The target was a putative leucine-rich repeat protein from Rosa chinensis, possibly just one domain of it: MRFCENLETIPSSDKLTSLRSLEIRGCNKLTCLPNGLPASSQSCNLTRLKELTIGPFCEELDAFPAFQAIPQLESLKIYGWRKLKSLPEQIQHLPSLRHMKILGFHGVEAIPEWLGNLASLEDLTIQGCASLKYLPSVEAMQRLTKLKEIDIIGCPLLEERCTEESGPELHKIRHLPFIKIGDTRIEN

The starting design was a 66-residue minibinder: NRKRKMSLEQVQEQIDMYRGAAEQMGNVEFFMDQLADMLELLPDYLSDEAKEEIRKAGEEFLKEHQ

Predicted starting complex, target first:
Amino acid sequence: MRFCENLETIPSSDKLTSLRSLEIRGCNKLTCLPNGLPASSQSCNLTRLKELTIGPFCEELDAFPAFQAIPQLESLKIYGWRKLKSLPEQIQHLPSLRHMKILGFHGVEAIPEWLGNLASLEDLTIQGCASLKYLPSVEAMQRLTKLKEIDIIGCPLLEERCTEESGPELHKIRHLPFIKIGDTRIEN
Amino acid sequence: NRKRKMSLEQVQEQIDMYRGAAEQMGNVEFFMDQLADMLELLPDYLSDEAKEEIRKAGEEFLKEHQ
């Protein structure tokens, strides 16, 4: 299902409870996802959602739309835009998230420490984040005990910081089984 | 460093997501800005073919939304 209209909110519906895949982009006034409403409207409609593709949205939004738990979400693909300066903190509360792809967050300089709270995460792709310089601490990265693969492409500043000669960031991920950074491939 | 580039499939997927978002917004400038960002900020990750696809997508979009 795709929500490609100028919506401020997406109304709750029983039809959303069977939805397994959702794509939302370009909603100029969207302030929350269907599952991001206040606790008093607790009919969780995205209970079976496995895959979410979200963004980009309009440049006037300086924050990502709010959402709450999506309990069975396994795969997240999230598109940023230049004005957005941080990743949405709500991601840290996705208990089943196994696959995450972050694309086009040109204004984000650091991946936040809460990444380490994604206990089920198995692979992470970071693509086209031109200003990105910093990964979370090694301690946060080590909390990702199921993380097997990281793929970093199109992130020139972070890639530069991961080279052997200048690499204060590489030690944060060197323990992972599969590392792809630019044209470098490391298998442990 | 020039050996690993975004695949044409990856590039086309990004173009399609940006186009769809811009159409929903009714915002031609948004699409053109995202394409310009790809070319300006990430040129070393784009093959010559990918760059041409980005330019063609922008030209086509402008014609369709003039």

The site spanned the target's strands and adjoining loops. The binder's first helix lay across target R25, P56, K77 and Y79, and its second ran past target E59, R82 and H106. Two binder loops reached the region around target I153. All structures and outcomes here were computed, with each design judged at its predicted interface, and none was measured. Each mutant was built on the best design so far, the incumbent, and compared with it.

The first mutant was N27D, at a binder loop position with no steady target contact. The change seemed to help predicted binding, and it was kept. D27 made no steady contact either, but binder F30 and Q34 now packed against target W81, and binder Y18 hydrogen-bonded to the backbone of target G80, while a few other contacts lapsed. The benefit was probably indirect, through how the helices sat.

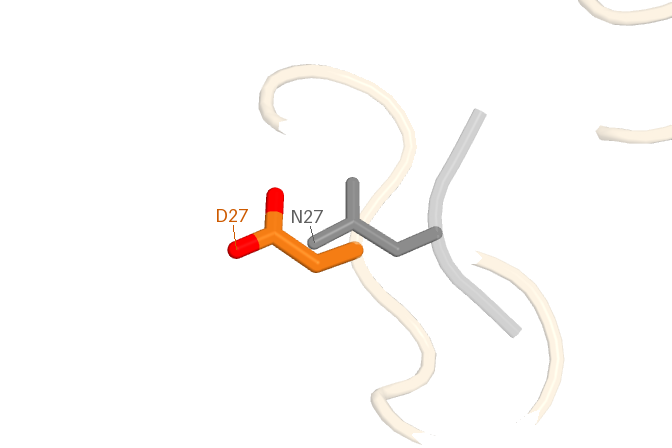
N27D, with no target residue near enough to draw; close-ups show the old side chain in gray, the new in orange and target residues in blue. The close-ups each come from a single predicted structure, whose polar contacts are dashed; a bond that most other predictions lack is treated as absent in the text.

R2I and Y18F came together. Binder R2 only grazed target D183, while Y18 rested on target P56 and bonded to the G80 backbone. The model showed looser binding. I2 remained peripheral, and F18 kept P56 but had no hydroxyl for the hydrogen bond. That loss was the likelier cause, though neither substitution was tested alone.

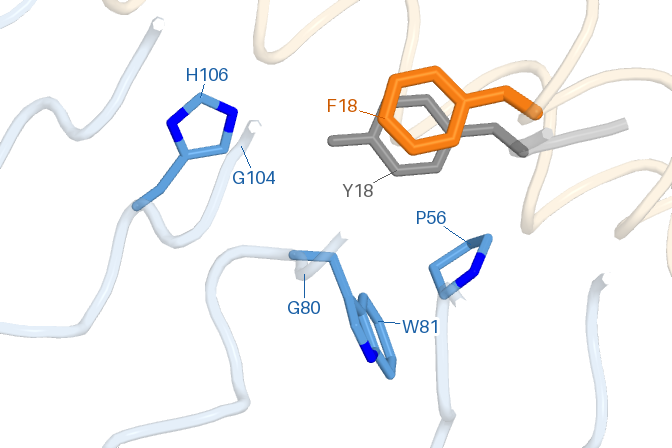
Y18F beside target P56, G80 and W81.

The next mutant combined M6E and Q24F. Binder M6 lay against target Q127, and Q24, in the first helix, against target N6 and G26. Against the incumbent, it lost heavily on predicted affinity. It could not be placed on the target with confidence, so there were no contacts to read. Either the new charge or the new bulk could have been responsible.

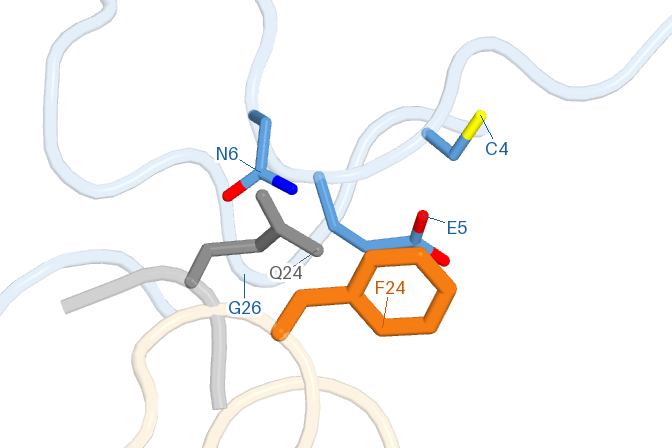
Q24F near target E5, N6 and G26.

Q24D was then paired with Y45R. Besides Q24's contacts with target N6 and G26, this involved binder Y45, which covered target I153, G154, P156 and E159 and hydrogen-bonded to E159. This form was predicted to grip far less tightly, and no reliable binding mode emerged. Arginine might have paired with E159 but would replace a ring's packing poorly. Since both mutants altering Q24 fared badly, that position was equally suspect.

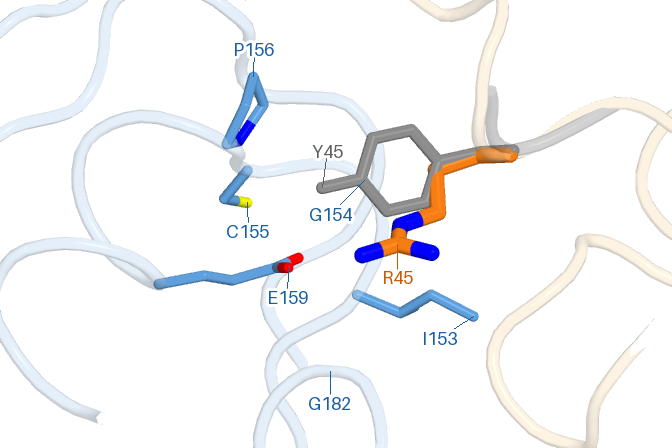
Y45R, overlaid on the earlier design's pose, with target I153, G154, P156 and E159.

M25D replaced a methionine at the end of the binder's first helix that touched target N28 and C58. The computed result versus the incumbent was much weaker binding, with the binder's placement uncertain. Aspartate is short and costly to strip of water, so it probably could not fill a spot occupied by a flexible, nonpolar chain.

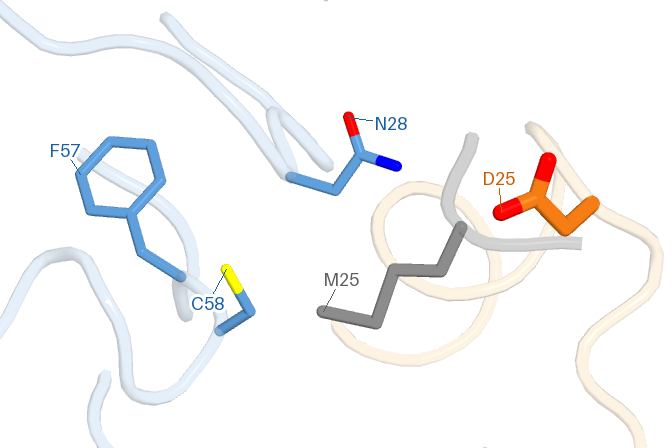
M25D, overlaid on the earlier design's pose, with target N28, F57 and C58.

M6F changed the binder loop methionine that leaned on target Q127. With it, the binder was expected to bind more avidly, and this mutant became the incumbent. F6 retained Q127 and also reached target I153 and G154, while binder L42 gained target P156. A broad, rigid ring plausibly covered the isoleucine and the exposed glycine backbone better than methionine had.

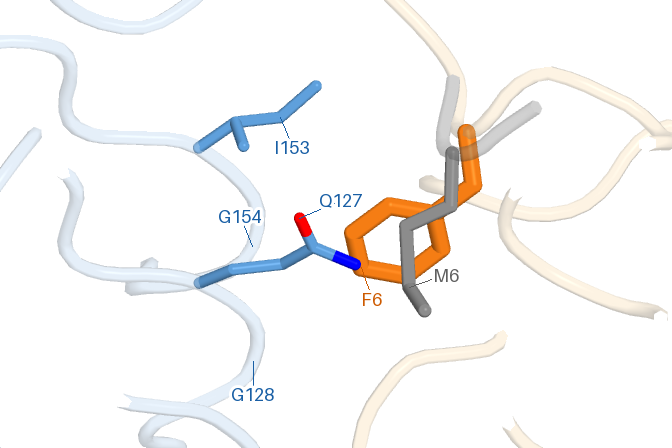
M6F among target Q127, G128, I153 and G154.

F6M was next combined with M17D. Binder F6 covered target Q127, I153 and G154, and M17, in the first helix, lay on target E23, R25, G55, P56 and Y79. The pair seemed to hurt predicted binding badly. M6 fell short of G154. D17 formed salt bridges with target R25 and K77 and a hydrogen bond to Y79, but gave up E23, G55 and P56. Undoing M6F presumably cost something, and the new charge pairs may have been poor compensation for nonpolar coverage.

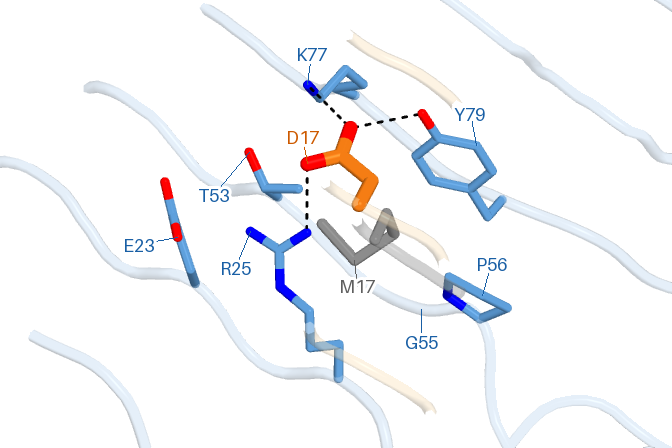
M17D with target E23, R25, K77 and Y79.

F30P removed a ring in the binder's second helix that packed against target P56 and W81. Modelled binding held steady, and the incumbent stayed. P30 kept W81 alone, while binder E29 also met W81 and binder Y18 gained target Y79. Proline is often tolerated near the start of a helix, and these added contacts may have offset the loss of P56.

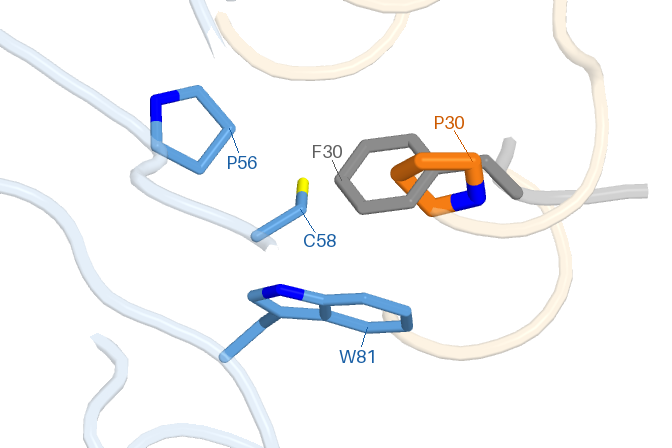
F30P beside target P56, C58 and W81.

R4W altered a loop residue with several partners. Binder R4 formed a salt bridge with target D151, hydrogen-bonded to the backbone of target I152 and G182, and lay along I153, though close to the like charge of K180. The mutant lost to the incumbent on predicted affinity by a wide margin. W4 packed on target I153, G182 and D183 without any of those polar bonds, and binder F6 slipped off I153 and G154. Arginine's charge and hydrogen bonds apparently outweighed any repulsion from K180.

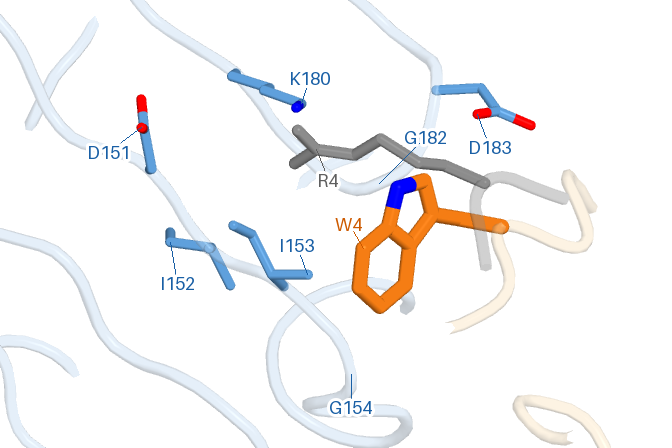
R4W with target D151, I153, G182 and D183.

R4Y put a smaller ring in place of the same arginine, the partner of target D151. This form, too, was computed to grip much less tightly. Y4 touched the same residues as W4, and its hydroxyl restored none of arginine's bonds. As with tryptophan, binder Q10 lost its hydrogen bond to target Q127. F6 stayed put this time, so the missing polar bonds were the better explanation.

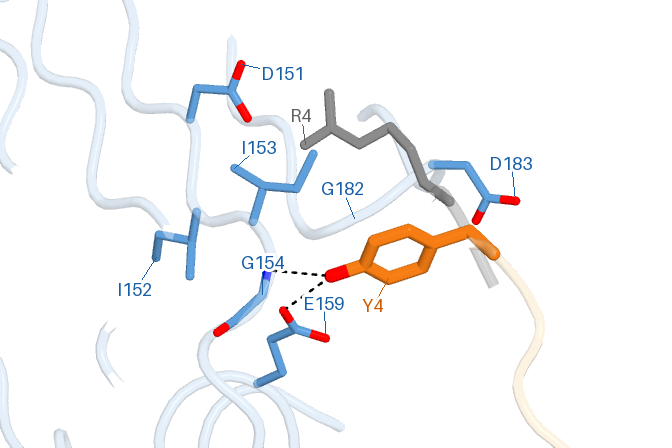
R4Y with target D151, I153, G182 and D183.

F30Y added a hydroxyl to the binder ring lying on target P56 and W81. Compared with the incumbent, predicted binding was weaker. Y30 only brushed target P56 and C58 and had left W81. Since proline had kept W81 and tied, staying against that tryptophan may have mattered more than being aromatic.

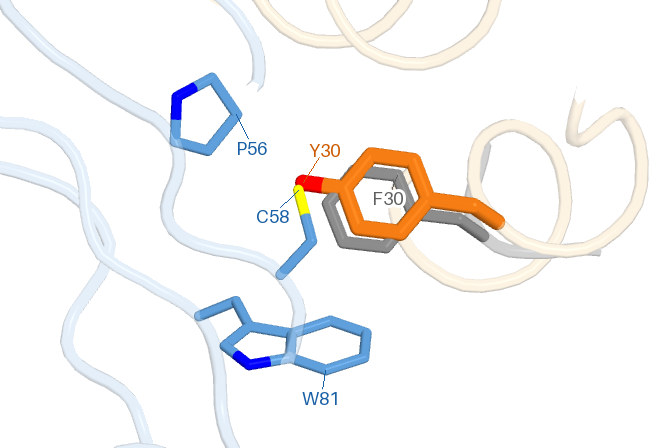
F30Y near target P56, C58 and W81.

L41Q changed a leucine in the binder's second helix that sat against target R82, H106 and A130. With it, the binder was expected to bind far less avidly. Q41 retained only A130. Although two of those partners are polar, an arginine's stem and a histidine's face offer packing surface, which probably suited leucine better than an amide.

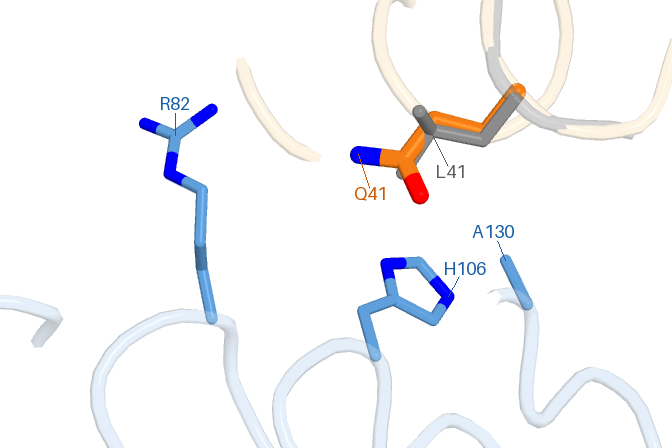
L41Q beside target R82, H106 and A130.

R4I tried a branched aliphatic side chain where binder R4 bonded to target D151 and the nearby backbone. The change seemed to hurt predicted binding, though less than the rings had. I4 packed on target I153, G182 and D183 and again made no polar bonds. Its smaller size may have spared neighbors such as binder Q10, which kept its hydrogen bond.

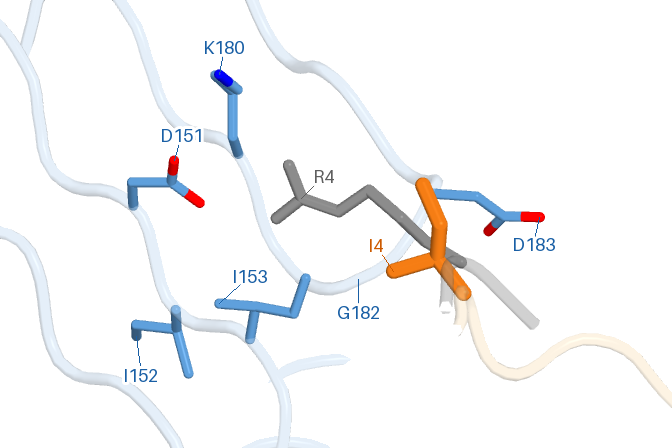
I4 of the R4I mutant with target D151, I153, G182 and D183.

R4F came with L42I, altering both the binder's link to target D151 and a loop leucine that rested on target G128, A130 and P156. The model showed much looser binding and gave no dependable arrangement of the complex. Losing the arginine fitted the earlier results at position 4, so the effect of L42I could not be judged.

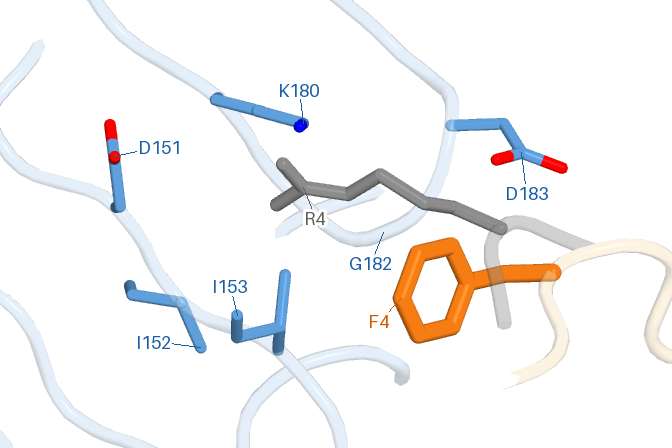
R4F with target D151, I153, K180 and G182.

G20E added a side chain in the binder's first helix, where glycine had scarcely reached target R25. It lost heavily to the incumbent on predicted affinity. Yet E20 formed salt bridges with target R2 and R25 and packed against the latter, so the contacts did not explain the result. Crowding or the cost of desolvating the charges was possible.

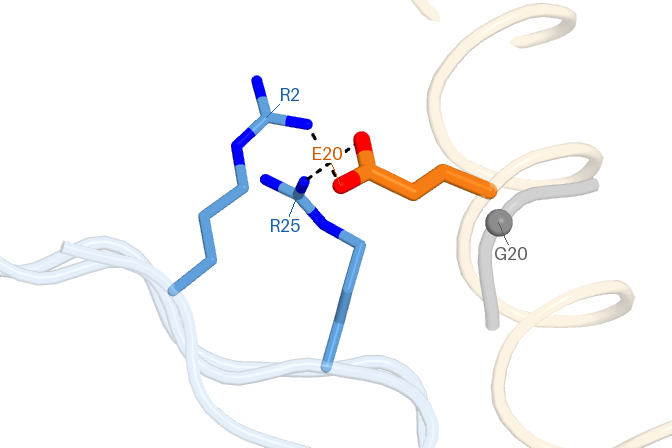
G20E facing target R2 and R25.

Q34E put a charge on the glutamine in the binder's second helix that lay against target W81. This form was predicted to grip less tightly. E34 had only glancing contact with target W81, R82 and H106, and formed no salt bridge with R82. A neutral amide probably sat more comfortably on the tryptophan than a carboxylate did.

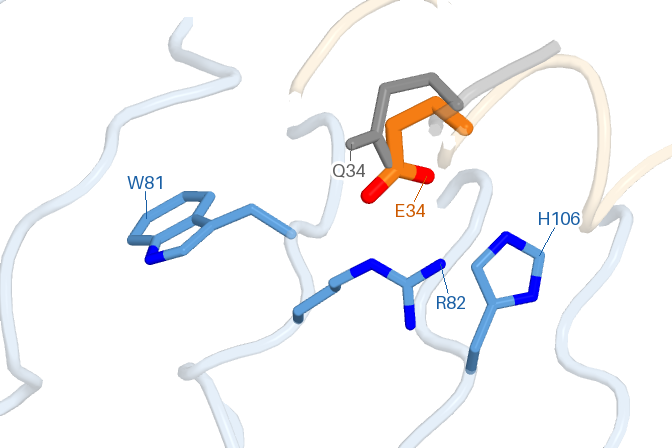
Q34E near target W81, R82 and H106.

K3R and M17F were introduced together. Binder K3 hardly touched target D183, while M17 lay on target E23, R25, G55, P56 and Y79. Versus the incumbent, computed binding was stronger, and both were kept. R3 packed on target P156 and formed a salt bridge with E159. F17 traded target P56 for T53 and I54, spreading across the strands, and binder Y18 gained target Y79. Either the charge pair or the broader packing could have helped, and their shares were not separated.

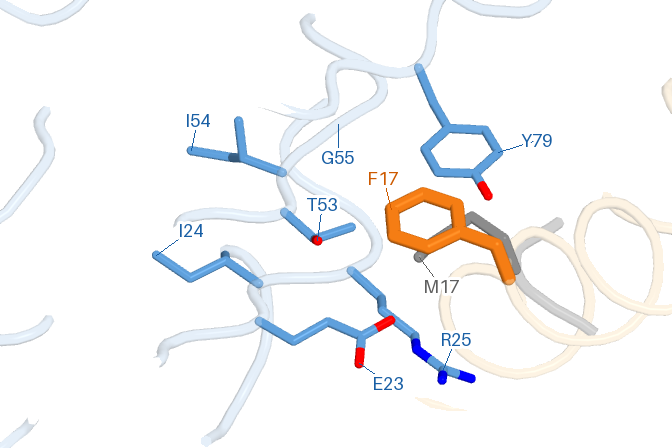
M17F over target E23, R25, T53, I54, G55 and Y79.

That mutant was the best overall, carrying K3R, M6F, M17F and N27D. Its interface was confidently modelled, and its predicted binding was far better than the starting design's.

The final sequence was: NRRRKFSLEQVQEQIDFYRGAAEQMGDVEFFMDQLADMLELLPDYLSDEAKEEIRKAGEEFLKEHQ

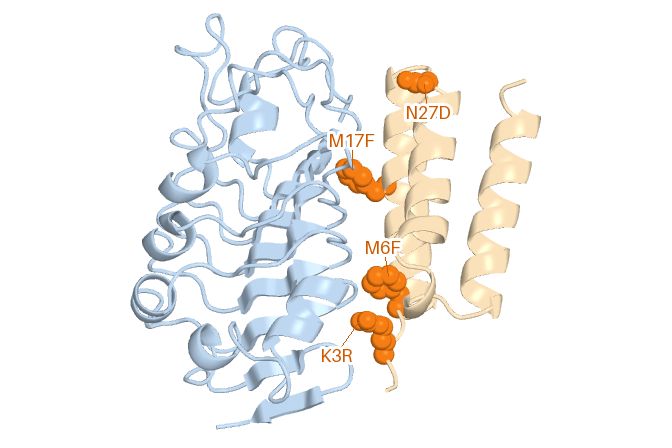
The final complex, with the target in pale blue, the binder in pale orange and side chains that differ from the start as orange spheres.

For this target, the predictions favored a few specific polar bonds amid broad nonpolar packing. The best-supported preference was arginine at binder position 4, bonding to target D151 and the G182 backbone. They also favored phenylalanine at 6 over target Q127, I153 and G154, methionine at 25 by target N28, and leucine at 41 against target H106 and A130. Near target W81, they preferred neutral glutamine at 34 and either phenylalanine or proline at 30. Aspartate at 27 seemed to help indirectly.

Evidence from paired substitutions was less certain, but it pointed to arginine at 3 for target E159, a large nonpolar residue at 17 between target R25 and Y79, and keeping Y18, Q24 and Y45. The predictions argued against trading R4 for a ring or isoleucine, putting charged or polar groups in place of packing residues, and adding glutamate at 20. New salt bridges alone were no guarantee, as both mutants that added one to target R25 were predicted to bind far worse.